# Designing a binder for pyroglutamyl-peptidase I: a residue-by-residue workshop

## The target and its site

The target is pyroglutamyl-peptidase I from Fimbriimonas ginsengisoli, an enzyme that removes pyroglutamate from the front end of peptides. The sequence here may be one domain of it.

Target sequence: MKENPSAILAEGTGRPFRILEVAFEAVDEFLASLDPASFDRLVLMGVATGRTQITPELFARNQIGHTRDVRGNDRFGPIDPAAPLLLEGTLWIESSMVELFPNPDLKISLDAGSYLCNYSYFRALQRFPQKQIGFLHVPQPAKIPLERQQKLVSSLIEHVESR

The binder is a small protein of 76 residues.

Starting binder sequence: RPLKKKTLLRALKPSYNLNIDENFDKDGEFDLSDGLKLKLEKKGDIRIVKYDGVTIEFDKDGNAIKYFSERDKLDQ

Predicted complex (target, then binder):
């Protein structure tokens, strides 16, 4: 079974969503297609197979590692040599986080990785500096059942919307 | 916006109910949850944050100048 847990969680929020190919150009094309007048907030999600908790990412890294995308492209190095080393996330801020902790299913993350998840987060922050943009890494369902993950993800989204 | 030291600490402080000075005036170690620790280290004007296998160095103005993650070695 090859269900995409982050896609299932996104659909389960009842908000508009899009599933992206794991390719640098697909990310670039998606972000270029977004009309900034059409949204206030953007939540990106990806699966982190080695993690056991849902982890909001506080920032994106200016780095691509050695892993090629599904189209075979190798872009090792800085995402943008002229950009800062780390870009602040703009959704998971102090006020949006405090009421949700402690929770054994949540951990703040300082490492969005160096592959497509991080790339999408970094590029979204670059392109839309005046929007609320966040990234969630979610574990596989074997670590936290999808129903429990869905409740927490929806709660996070409802919490930021109430602000 | 480039990540600033104060932004990082403001996110961590209330989320883990920490009593830390955002100016980083002295070293500290805080137990956050089962085995998770936050370490704050001062090295001259450099401020170092260690969290969950990640090390970030900030200069005197709060700008990130180095980033290291232990997971980068696992993704080789």
């Amino acid at each position: 079974m090859k269900e995409n847990p982050s896609a299932i969680l996104a659909e389960g929020t009842g908000r508009p969503f899009r599933i992206l190919e794991v390719a640098f150009e697909a990310v670039d094309e998606f972000l270029a297609s977004l009309d900034p007048a059409s949204f206030d907030r953007l939540v990106l999600m990806g699966v982190a197979t080695g993690r056991t908790q849902i982890t909001p990412e506080l920032f994106a890294r200016n780095q691509i590692g050695h892993t090629r995308d599904v189209r075979g492209n190798d872009r090792f190095g800085p995402i943008d040599p002229a950009a800062p080393l780390l870009l602040e996330g703009t959704l998971w801020i102090e006020s949006s986080m405090v009421e949700l902790f402690p929770n054994p299913d949540l951990k703040i993350s300082l490492d969005a990785g160096s592959y497509l998840c991080n790339y999408s987060y970094f590029r979204a922050l670059q392109r839309f500096p005046q929007k609320q943009i966040g990234f969630l890494h979610v574990p596989q369902p074997a670590k936290i059942p999808l129903e429990r993950q869905q409740k927490l993800v929806s709660s996070l989204i409802e919490h930021v919307e109430s602000r | 916006r480039p990540l600033k030291k104060k932004t990082l600490l403001r996110a961590l402080k209330p989320s883990y109910n920490l009593n830390i000075d955002e100016n980083f005036d002295k070293d500290g170690e805080f137990d956050l949850s089962d085995g998770l620790k936050l370490k704050l280290e001062k090295k001259g004007d450099i401020r170092i944050v260690k969290y969950d296998g990640v090390t970030i160095e900030f200069d005197k103005d709060g700008n990130a100048i180095k980033y290291f993650s232990e997971r980068d070695k696992l993704d080789q």

The site mixes greasy and charged ground. Target strands offer F59, R61, L86 and E88; a target helix offers E94, M97, V98 and F101; a loop runs through K107, I108, L110 and D111. The starting binder meets these with its first loop, helix 1 and its later strands.

Structures and binding outcomes alike are computed from models, and no experiment has tested them. Each design below changes the running best, which at first is the starting binder.

## A11N/P14G/K39I

Q: On the binder's helix 1, A11 rests against target L58 and P14 against V98. K39, on strand 2, has no steady target contact. Does A11N/P14G/K39I undermine what the running best already does well against the target?

A: No, it is predicted to build on it, and it becomes the running best. N11 keeps L58, adds I93, and hydrogen-bonds to the backbone of W92, I93 and S95. G14's own backbone bonds to S96, while I39 still touches nothing steadily. The polar N11 side chain probably helps by reaching exposed backbone, though the three substitutions are not separated.

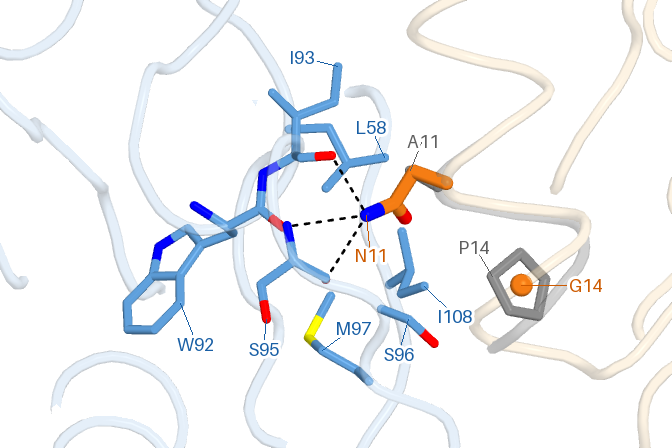
Close-up of A11N and P14G, with the old side chains gray, the new ones orange and target residues L58, W92, I93, S95, S96, M97 and I108 blue. The close-ups each come from a single predicted structure, whose polar contacts are dashed; the text follows the consensus of the predictions, so the two can differ.

## L3F/K4V/G14M

Q: L3, in the binder's first loop, lies against target F59, L86 and E88 and pairs backbone to backbone with L86. K4 and G14 each offer a backbone hydrogen bond, to E88 and S96. Give a verdict on L3F/K4V/G14M: tighter, looser, or same binding?

A: Looser, by prediction, so the running best stays. F3 only grazes E88 and loses the L86 pairing. V4 now covers F59 and E88, and M14 reaches E94 and V98, but R1 loses its backbone pairing with E88. The larger F3 ring may fit poorly where L3 sat.

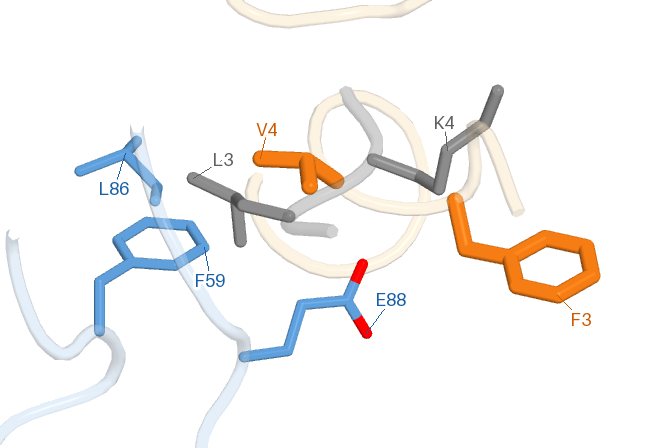
Close-up of L3F and K4V, with the old binder laid onto the new pose and target residues F59, L86 and E88 drawn.

## R1S/T7S

Q: R1 pairs with target E88 through its backbone. T7, on helix 1, hydrogen-bonds to E88 and also touches I93. Does R1S/T7S leave binding intact?

A: Yes, and it is predicted to improve it, so this design is carried forward. S1 keeps the backbone pairing and S7 keeps the hydrogen bond to E88, with less packing around it. Nearby, R10 and N11 now lie against E94, though N11 gives up its contacts with I93. Both serines are smaller than what they replace, yet the contacts don't clearly explain the gain.

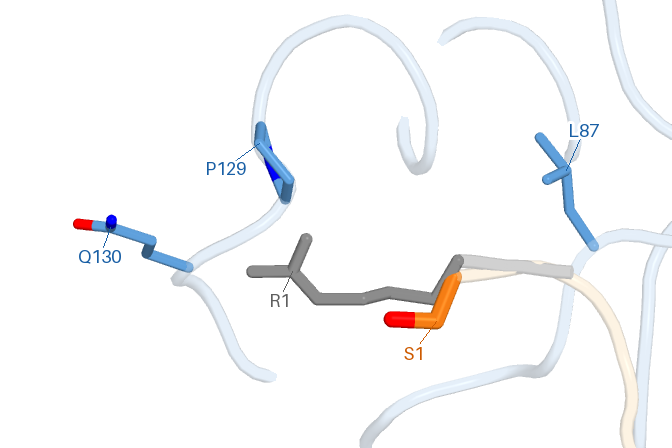
Close-up of R1S, with target residues L87, P129 and Q130 drawn.

## Y51Q/I56M

Q: Y51, on strand 3, hydrogen-bonds to the backbone of target I108 and covers I108 and L110. I56, on strand 4, fills in against F59 and L86. Any binding penalty from Y51Q/I56M?

A: Yes, a large predicted penalty, and the running best stays. Q51 keeps the hydrogen bond but no longer covers I108. M56 holds F59 and swaps L86 for L110. Contacts made by S1, P2 and L3 at the other edge also weaken. Losing the aromatic ring of Y51 probably costs greasy coverage, although I56M may share the blame.

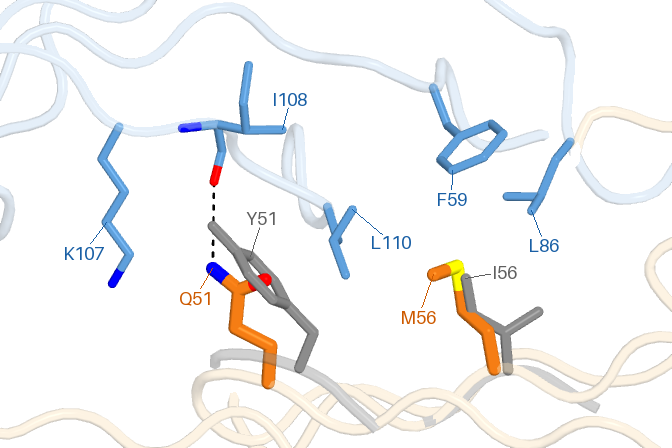
Close-up of Y51Q and I56M, with target residues F59, L86, K107, I108 and L110 drawn.

## K4L/L12E/Y67W

Q: K4 just grazes target E88, and L12, on helix 1, sits against I108. Y67, on strand 5, covers F59, R61, L85 and L86 and hydrogen-bonds to D111 and the backbone of L110. When comparing with the running best, could you kindly tell me if the K4L/L12E/Y67W version has improved binding to the target?

A: No, predicted binding declines sharply, and the running best stays. L4 and E12 make no steady contact. W67 keeps the L110 hydrogen bond but loses the one to D111, and the whole modelled binder shifts. Placing a charged E12 where L12 met greasy I108 is a likely problem, but the trio can't be untangled.

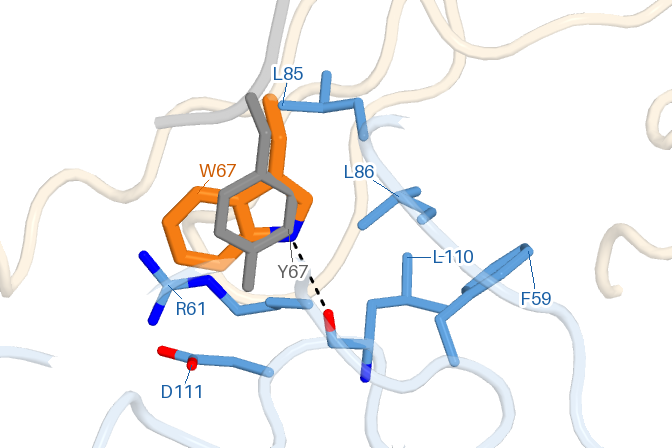
Close-up of Y67W, with target residues F59, R61, L85, L86, L110 and D111 drawn.

## L8I/Y16F/Q76L

Q: On helix 1, L8 rests against target L110, and Y16 covers F101 and I108 while hydrogen-bonding to the backbone of I108. Q76, near the tail, touches nothing steadily. Does L8I/Y16F/Q76L undermine what the running best already does well against the target?

A: Yes, it is predicted to undermine it, so nothing is carried forward. I8 makes only glancing contacts, L76 makes none, and F16 just grazes I108. F16 has no hydroxyl, which probably explains the missing hydrogen bond.

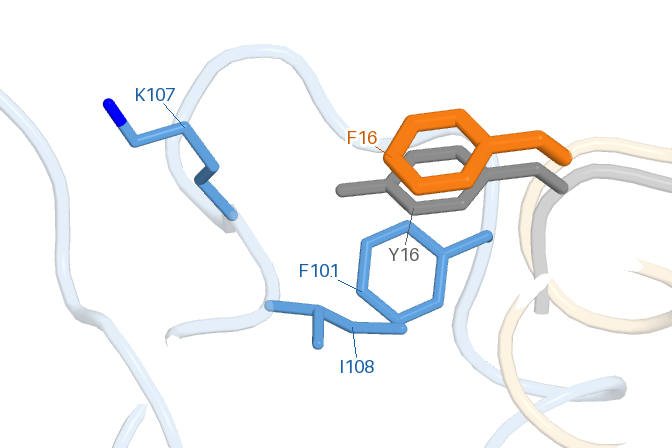
Close-up of Y16F, with target residues F101, K107 and I108 drawn.

## S1M/R10K/S15K

Q: S1 pairs with target E88 through its backbone, R10 lies along E94, and S15 touches F101 and I108. Give a verdict on S1M/R10K/S15K: tighter, looser, or same binding?

A: About the same, by prediction, and the running best stays. M1 keeps its backbone pairing. K10 only skims E94, while K15 keeps both of its neighbours and adds a hydrogen bond to the backbone of F101. N11 and Y16 lose some contacts. The new bond may roughly offset those losses.

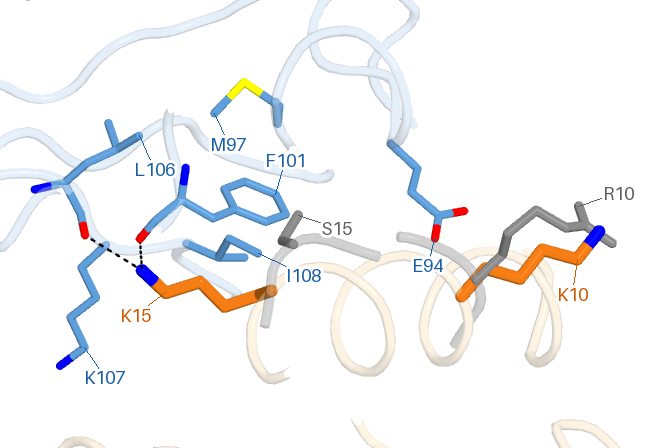
Close-up of S15K and R10K, with target residues E94, M97, F101, L106, K107 and I108 drawn.

## L8M/S15M

Q: L8 rests against target L110, and S15 touches F101 and I108. Does L8M/S15M leave binding intact?

A: Yes, essentially untouched in the prediction, so the running best stays. M8 still meets L110. M15 spreads across I93, E94, M97, F101 and I108, but R10 loses its place against E94. Added greasy contact at position 15 evidently doesn't guarantee a gain.

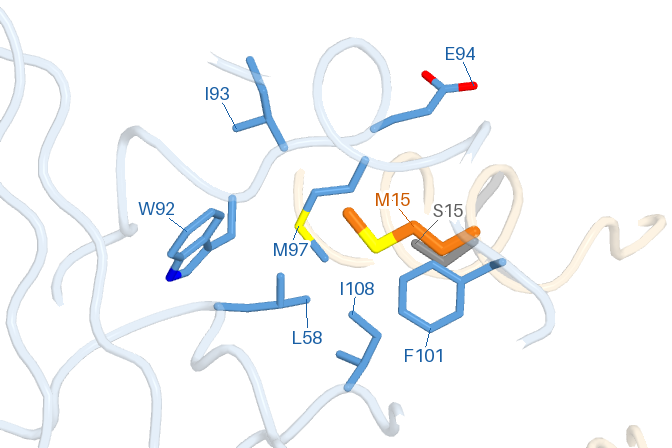
Close-up of S15M, with target residues L58, W92, I93, E94, M97, F101 and I108 drawn.

## Y16F/A64L/Y67F

Q: Y16 and Y67 both combine ring contacts with hydrogen bonds, Y16 to the backbone of target I108 and Y67 to D111 and the backbone of L110. A64, in a loop, touches L86. Any binding penalty from Y16F/A64L/Y67F?

A: Yes, a large one is predicted, and the running best stays. F16 still meets I108, F67 still covers F59, R61 and L86, and L64 adds L85. All three tyrosine hydrogen bonds vanish. Since much of the ring contact survives, the missing hydroxyls are a plausible cause.

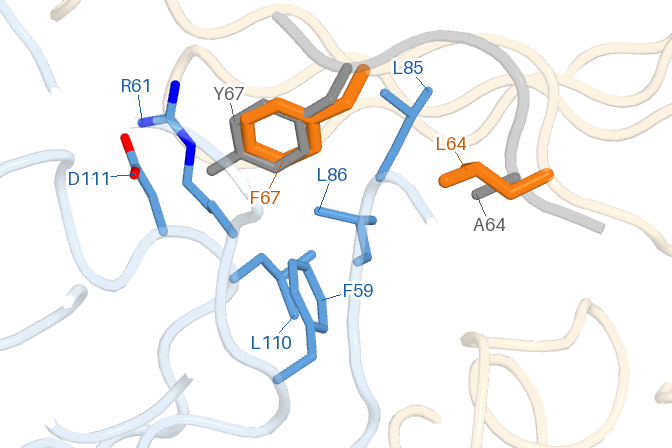
Close-up of Y67F and A64L, with target residues F59, R61, L85, L86, L110 and D111 drawn.

## P2A/R10W/L12N

Q: P2 sits against target P84, R10 against E94 and L12 against I108. When comparing with the running best, could you kindly tell me if the P2A/R10W/L12N version has improved binding to the target?

A: No, predicted binding falls far, and the running best stays. A2 and N12 make no steady contact, W10 only brushes I108, and the modelled binder moves, costing S1 and L3 their backbone pairings. Polar N12 is probably a poor match for greasy I108, but no single substitution can be blamed.

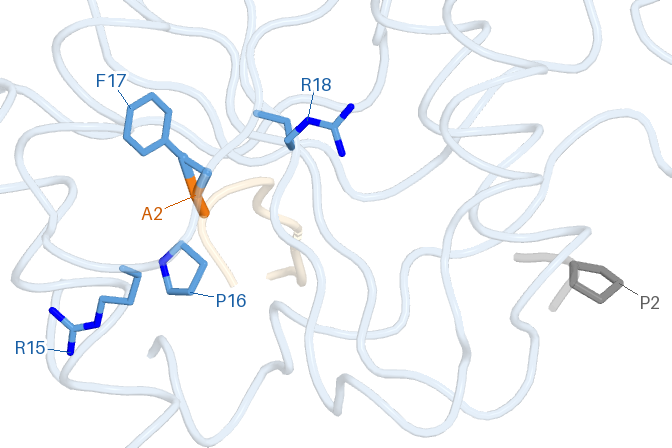
Close-up of P2A, with the old binder laid onto the new pose and target residues R15, P16, F17 and R18 drawn.

## R10E/G14D/Y16W

Q: R10 lies against target E94, and G14 grazes E94 and V98. Y16 covers F101 and I108 and hydrogen-bonds to the backbone of I108. Does R10E/G14D/Y16W undermine what the running best already does well against the target?

A: Yes, badly, according to the prediction, so the running best stays. E10 and D14 lose steady contact, W16 covers I108 and L110 without the hydrogen bond, and the binder shifts. Two new negative charges near negative E94 would be expected to repel it.

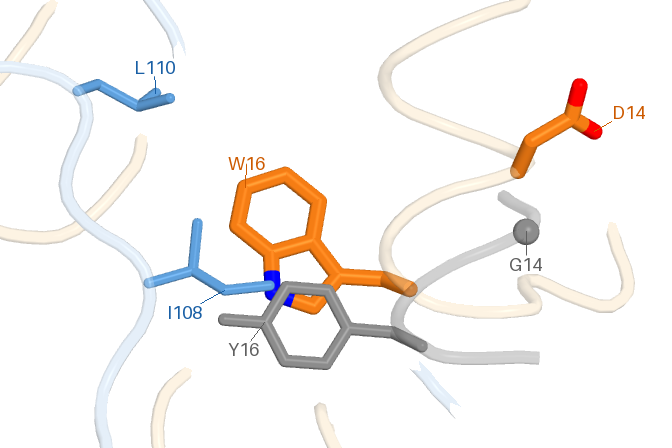
Close-up of Y16W and G14D, with the old binder laid onto the new pose and target residues I108 and L110 drawn.

## R10P/V54M

Q: R10 lies against target E94, and V54, on strand 4, against L110. Give a verdict on R10P/V54M: tighter, looser, or same binding?

A: Much looser, by prediction, and the running best stays. P10 touches nothing steadily. M54 keeps L110 and adds D111, yet the binder shifts and the first loop loses its hold on E88, P84 and F59. Proline often disrupts helices, so R10P is a reasonable suspect, though not an isolated one.

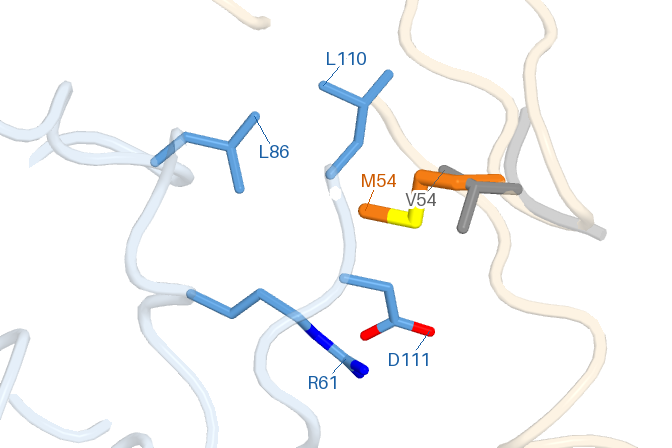
Close-up of V54M, with target residues R61, L86, L110 and D111 drawn.

## S1M/L3F/Y67W

Q: S1 and L3 pair with target E88 and L86 through their backbones, and L3 also covers F59, L86 and E88. Y67 adds ring contacts plus hydrogen bonds to D111 and the backbone of L110. Does S1M/L3F/Y67W leave binding intact?

A: No, it is predicted to impair binding, so the running best stays. M1 and F3 lose all steady contact. W67 still covers R61, L85, L86 and D111, but without either hydrogen bond. Tryptophan's extra bulk doesn't seem to replace what the tyrosine hydroxyl offers.

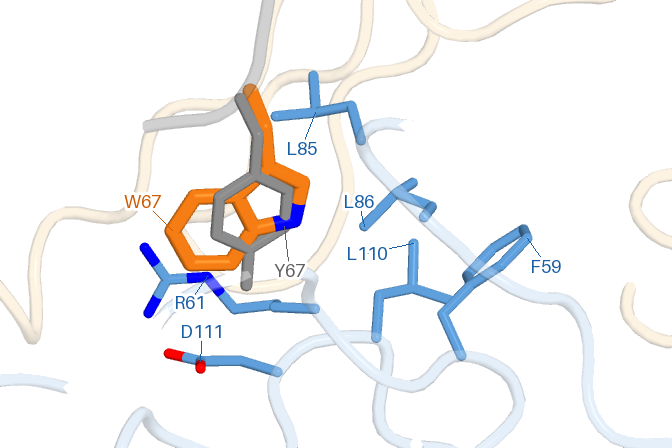
Close-up of Y67W, with target residues F59, R61, L85, L86, L110 and D111 drawn.

## L36Q/Y51D/S69A

Q: L36, on strand 2, lies against target K107. Y51 covers I108 and L110 and hydrogen-bonds to the backbone of I108, while S69, on strand 5, hydrogen-bonds to D111. Any binding penalty from L36Q/Y51D/S69A?

A: Yes, a large predicted penalty, and the running best stays. Q36 and A69 make only passing contacts, D51 makes none, and the binder shifts. A small charged D51 is a likely poor stand-in for a tyrosine over greasy residues, but all three changes remove something.

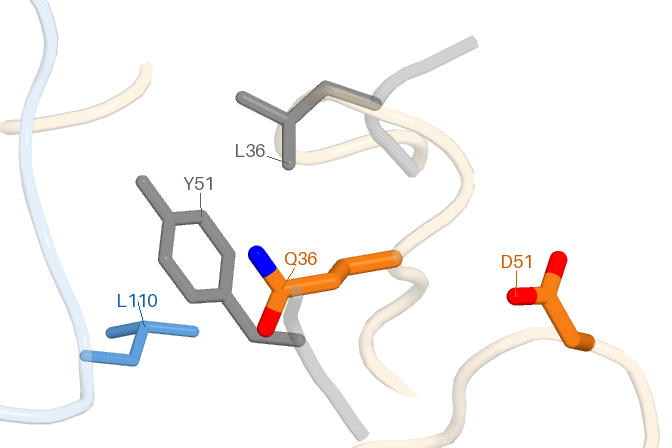
Close-up of Y51D and L36Q, with the old binder laid onto the new pose and target residue L110 drawn.

## R10Q/D52S/Y67N

Q: R10 lies against target E94, D52 forms a salt bridge with K107, and Y67 has its ring contacts and its hydrogen bonds to D111 and the backbone of L110. When comparing with the running best, could you kindly tell me if the R10Q/D52S/Y67N version has improved binding to the target?

A: No, predicted binding declines, and the running best stays. Q10 skims E94, and S52 keeps only a hydrogen bond to K107. N67 bonds to R61 and touches L86, giving up the rest. The smaller N67 probably covers too little, while uncharged S52 can't form the salt bridge.

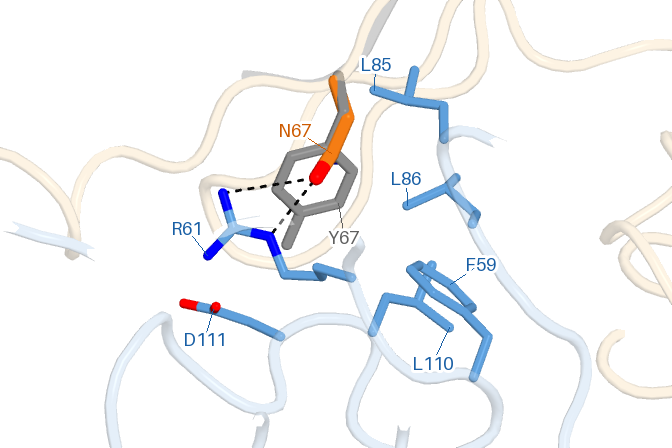
Close-up of Y67N, with target residues F59, R61, L85, L86, L110 and D111 drawn.

## S15A/G28E/S33R

Q: S15 touches target F101 and I108. G28 and S33, both on strand 1, have no steady target contact. Does S15A/G28E/S33R undermine what the running best already does well against the target?

A: No, it is predicted to build on it, and it becomes the running best. A15 keeps F101 and I108 and adds M97. R33 hydrogen-bonds to the backbone of F101, P102, N103 and L106, while E28 still touches nothing steadily. D34 also gains a hydrogen bond to Q53. The long, polar R33 likely contributes most of the new contact, though its share of the gain isn't isolated.

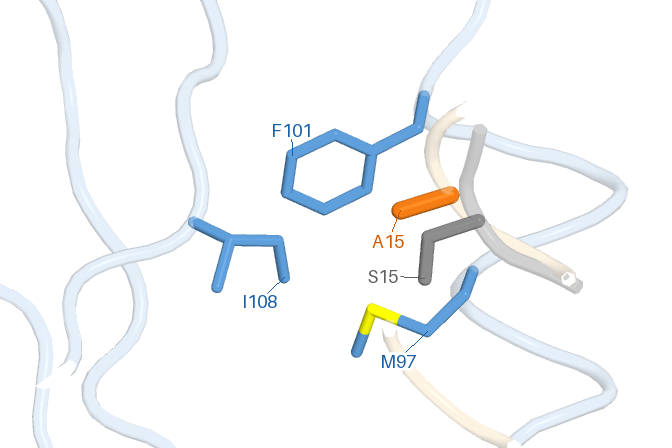
Close-up of S15A, with target residues M97, F101 and I108 drawn.

## L3Q/L36F/D72L

Q: L3 covers target F59, L86 and E88 and pairs with L86. L36 lies against K107, and D72, on helix 2, forms a salt bridge with R61. Give a verdict on L3Q/L36F/D72L: tighter, looser, or same binding?

A: Looser, by prediction, so the running best stays. Q3 loses steady contact, F36 keeps K107, and L72 only grazes R61. K4 picks up F59 and L86, but S1 and P2 let go. Uncharged L72 can't form the salt bridge, and polar Q3 suits the greasy patch less well.

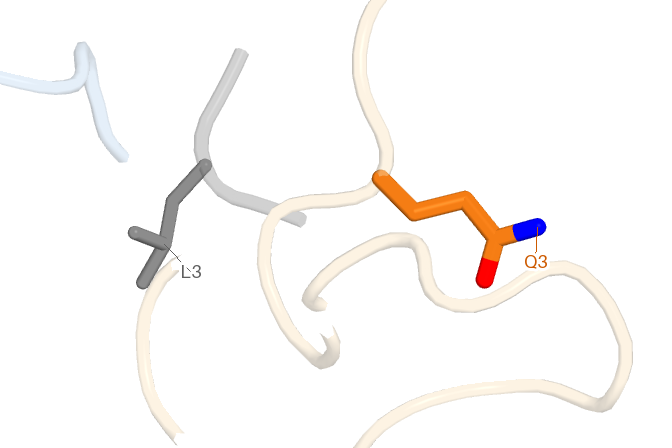
Close-up of L3Q, with the old binder laid onto the new pose and no target residue close enough to be drawn.

## The overall best

The overall best is the S15A/G28E/S33R design, which also carries A11N/P14G/K39I and R1S/T7S. Its predicted binding is far better than the starting binder's.

Final binder sequence: SPLKKKSLLRNLKGAYNLNIDENFDKDEEFDLRDGLKLILEKKGDIRIVKYDGVTIEFDKDGNAIKYFSERDKLDQ

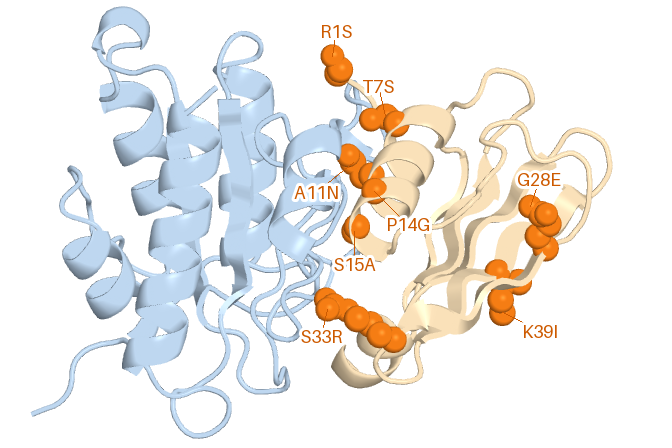
The whole final complex, with the target pale blue, the binder pale orange and the side chains that differ from the start shown as orange spheres.

## What this target wants from a binder

Every design combines substitutions, so these lessons are what the predictions favor, not proof about single residues.

At binder positions 16, 51 and 67, the predictions favor tyrosine. It covers greasy target residues and also hydrogen-bonds around I108, L110 and D111. Every replacement tried there comes in a weaker design, whether it keeps the ring without the hydroxyl or drops the ring.

In the first loop, keep L3 against F59 and L86; phenylalanine and glutamine both appear in weaker designs. On helix 1, keep L12 greasy against I108, since designs with glutamate or asparagine there fare far worse. Position 8 tolerates methionine alongside S15M, while isoleucine appears in a weaker design.

Near E94, favor a positive side chain at position 10. Lysine appears in a design that holds level, whereas glutamate, proline, tryptophan and glutamine all appear in weaker ones. Position 15 is forgiving: lysine and methionine hold level, and alanine sits in the best design.

Polar reach pays where target backbone is exposed, as N11 and R33 suggest. Keep D52 facing K107 and D72 facing R61, because designs that lose either charge are weaker. Above all, avoid putting charge against the greasy I108 and L110 surface, or negative charge beside E94.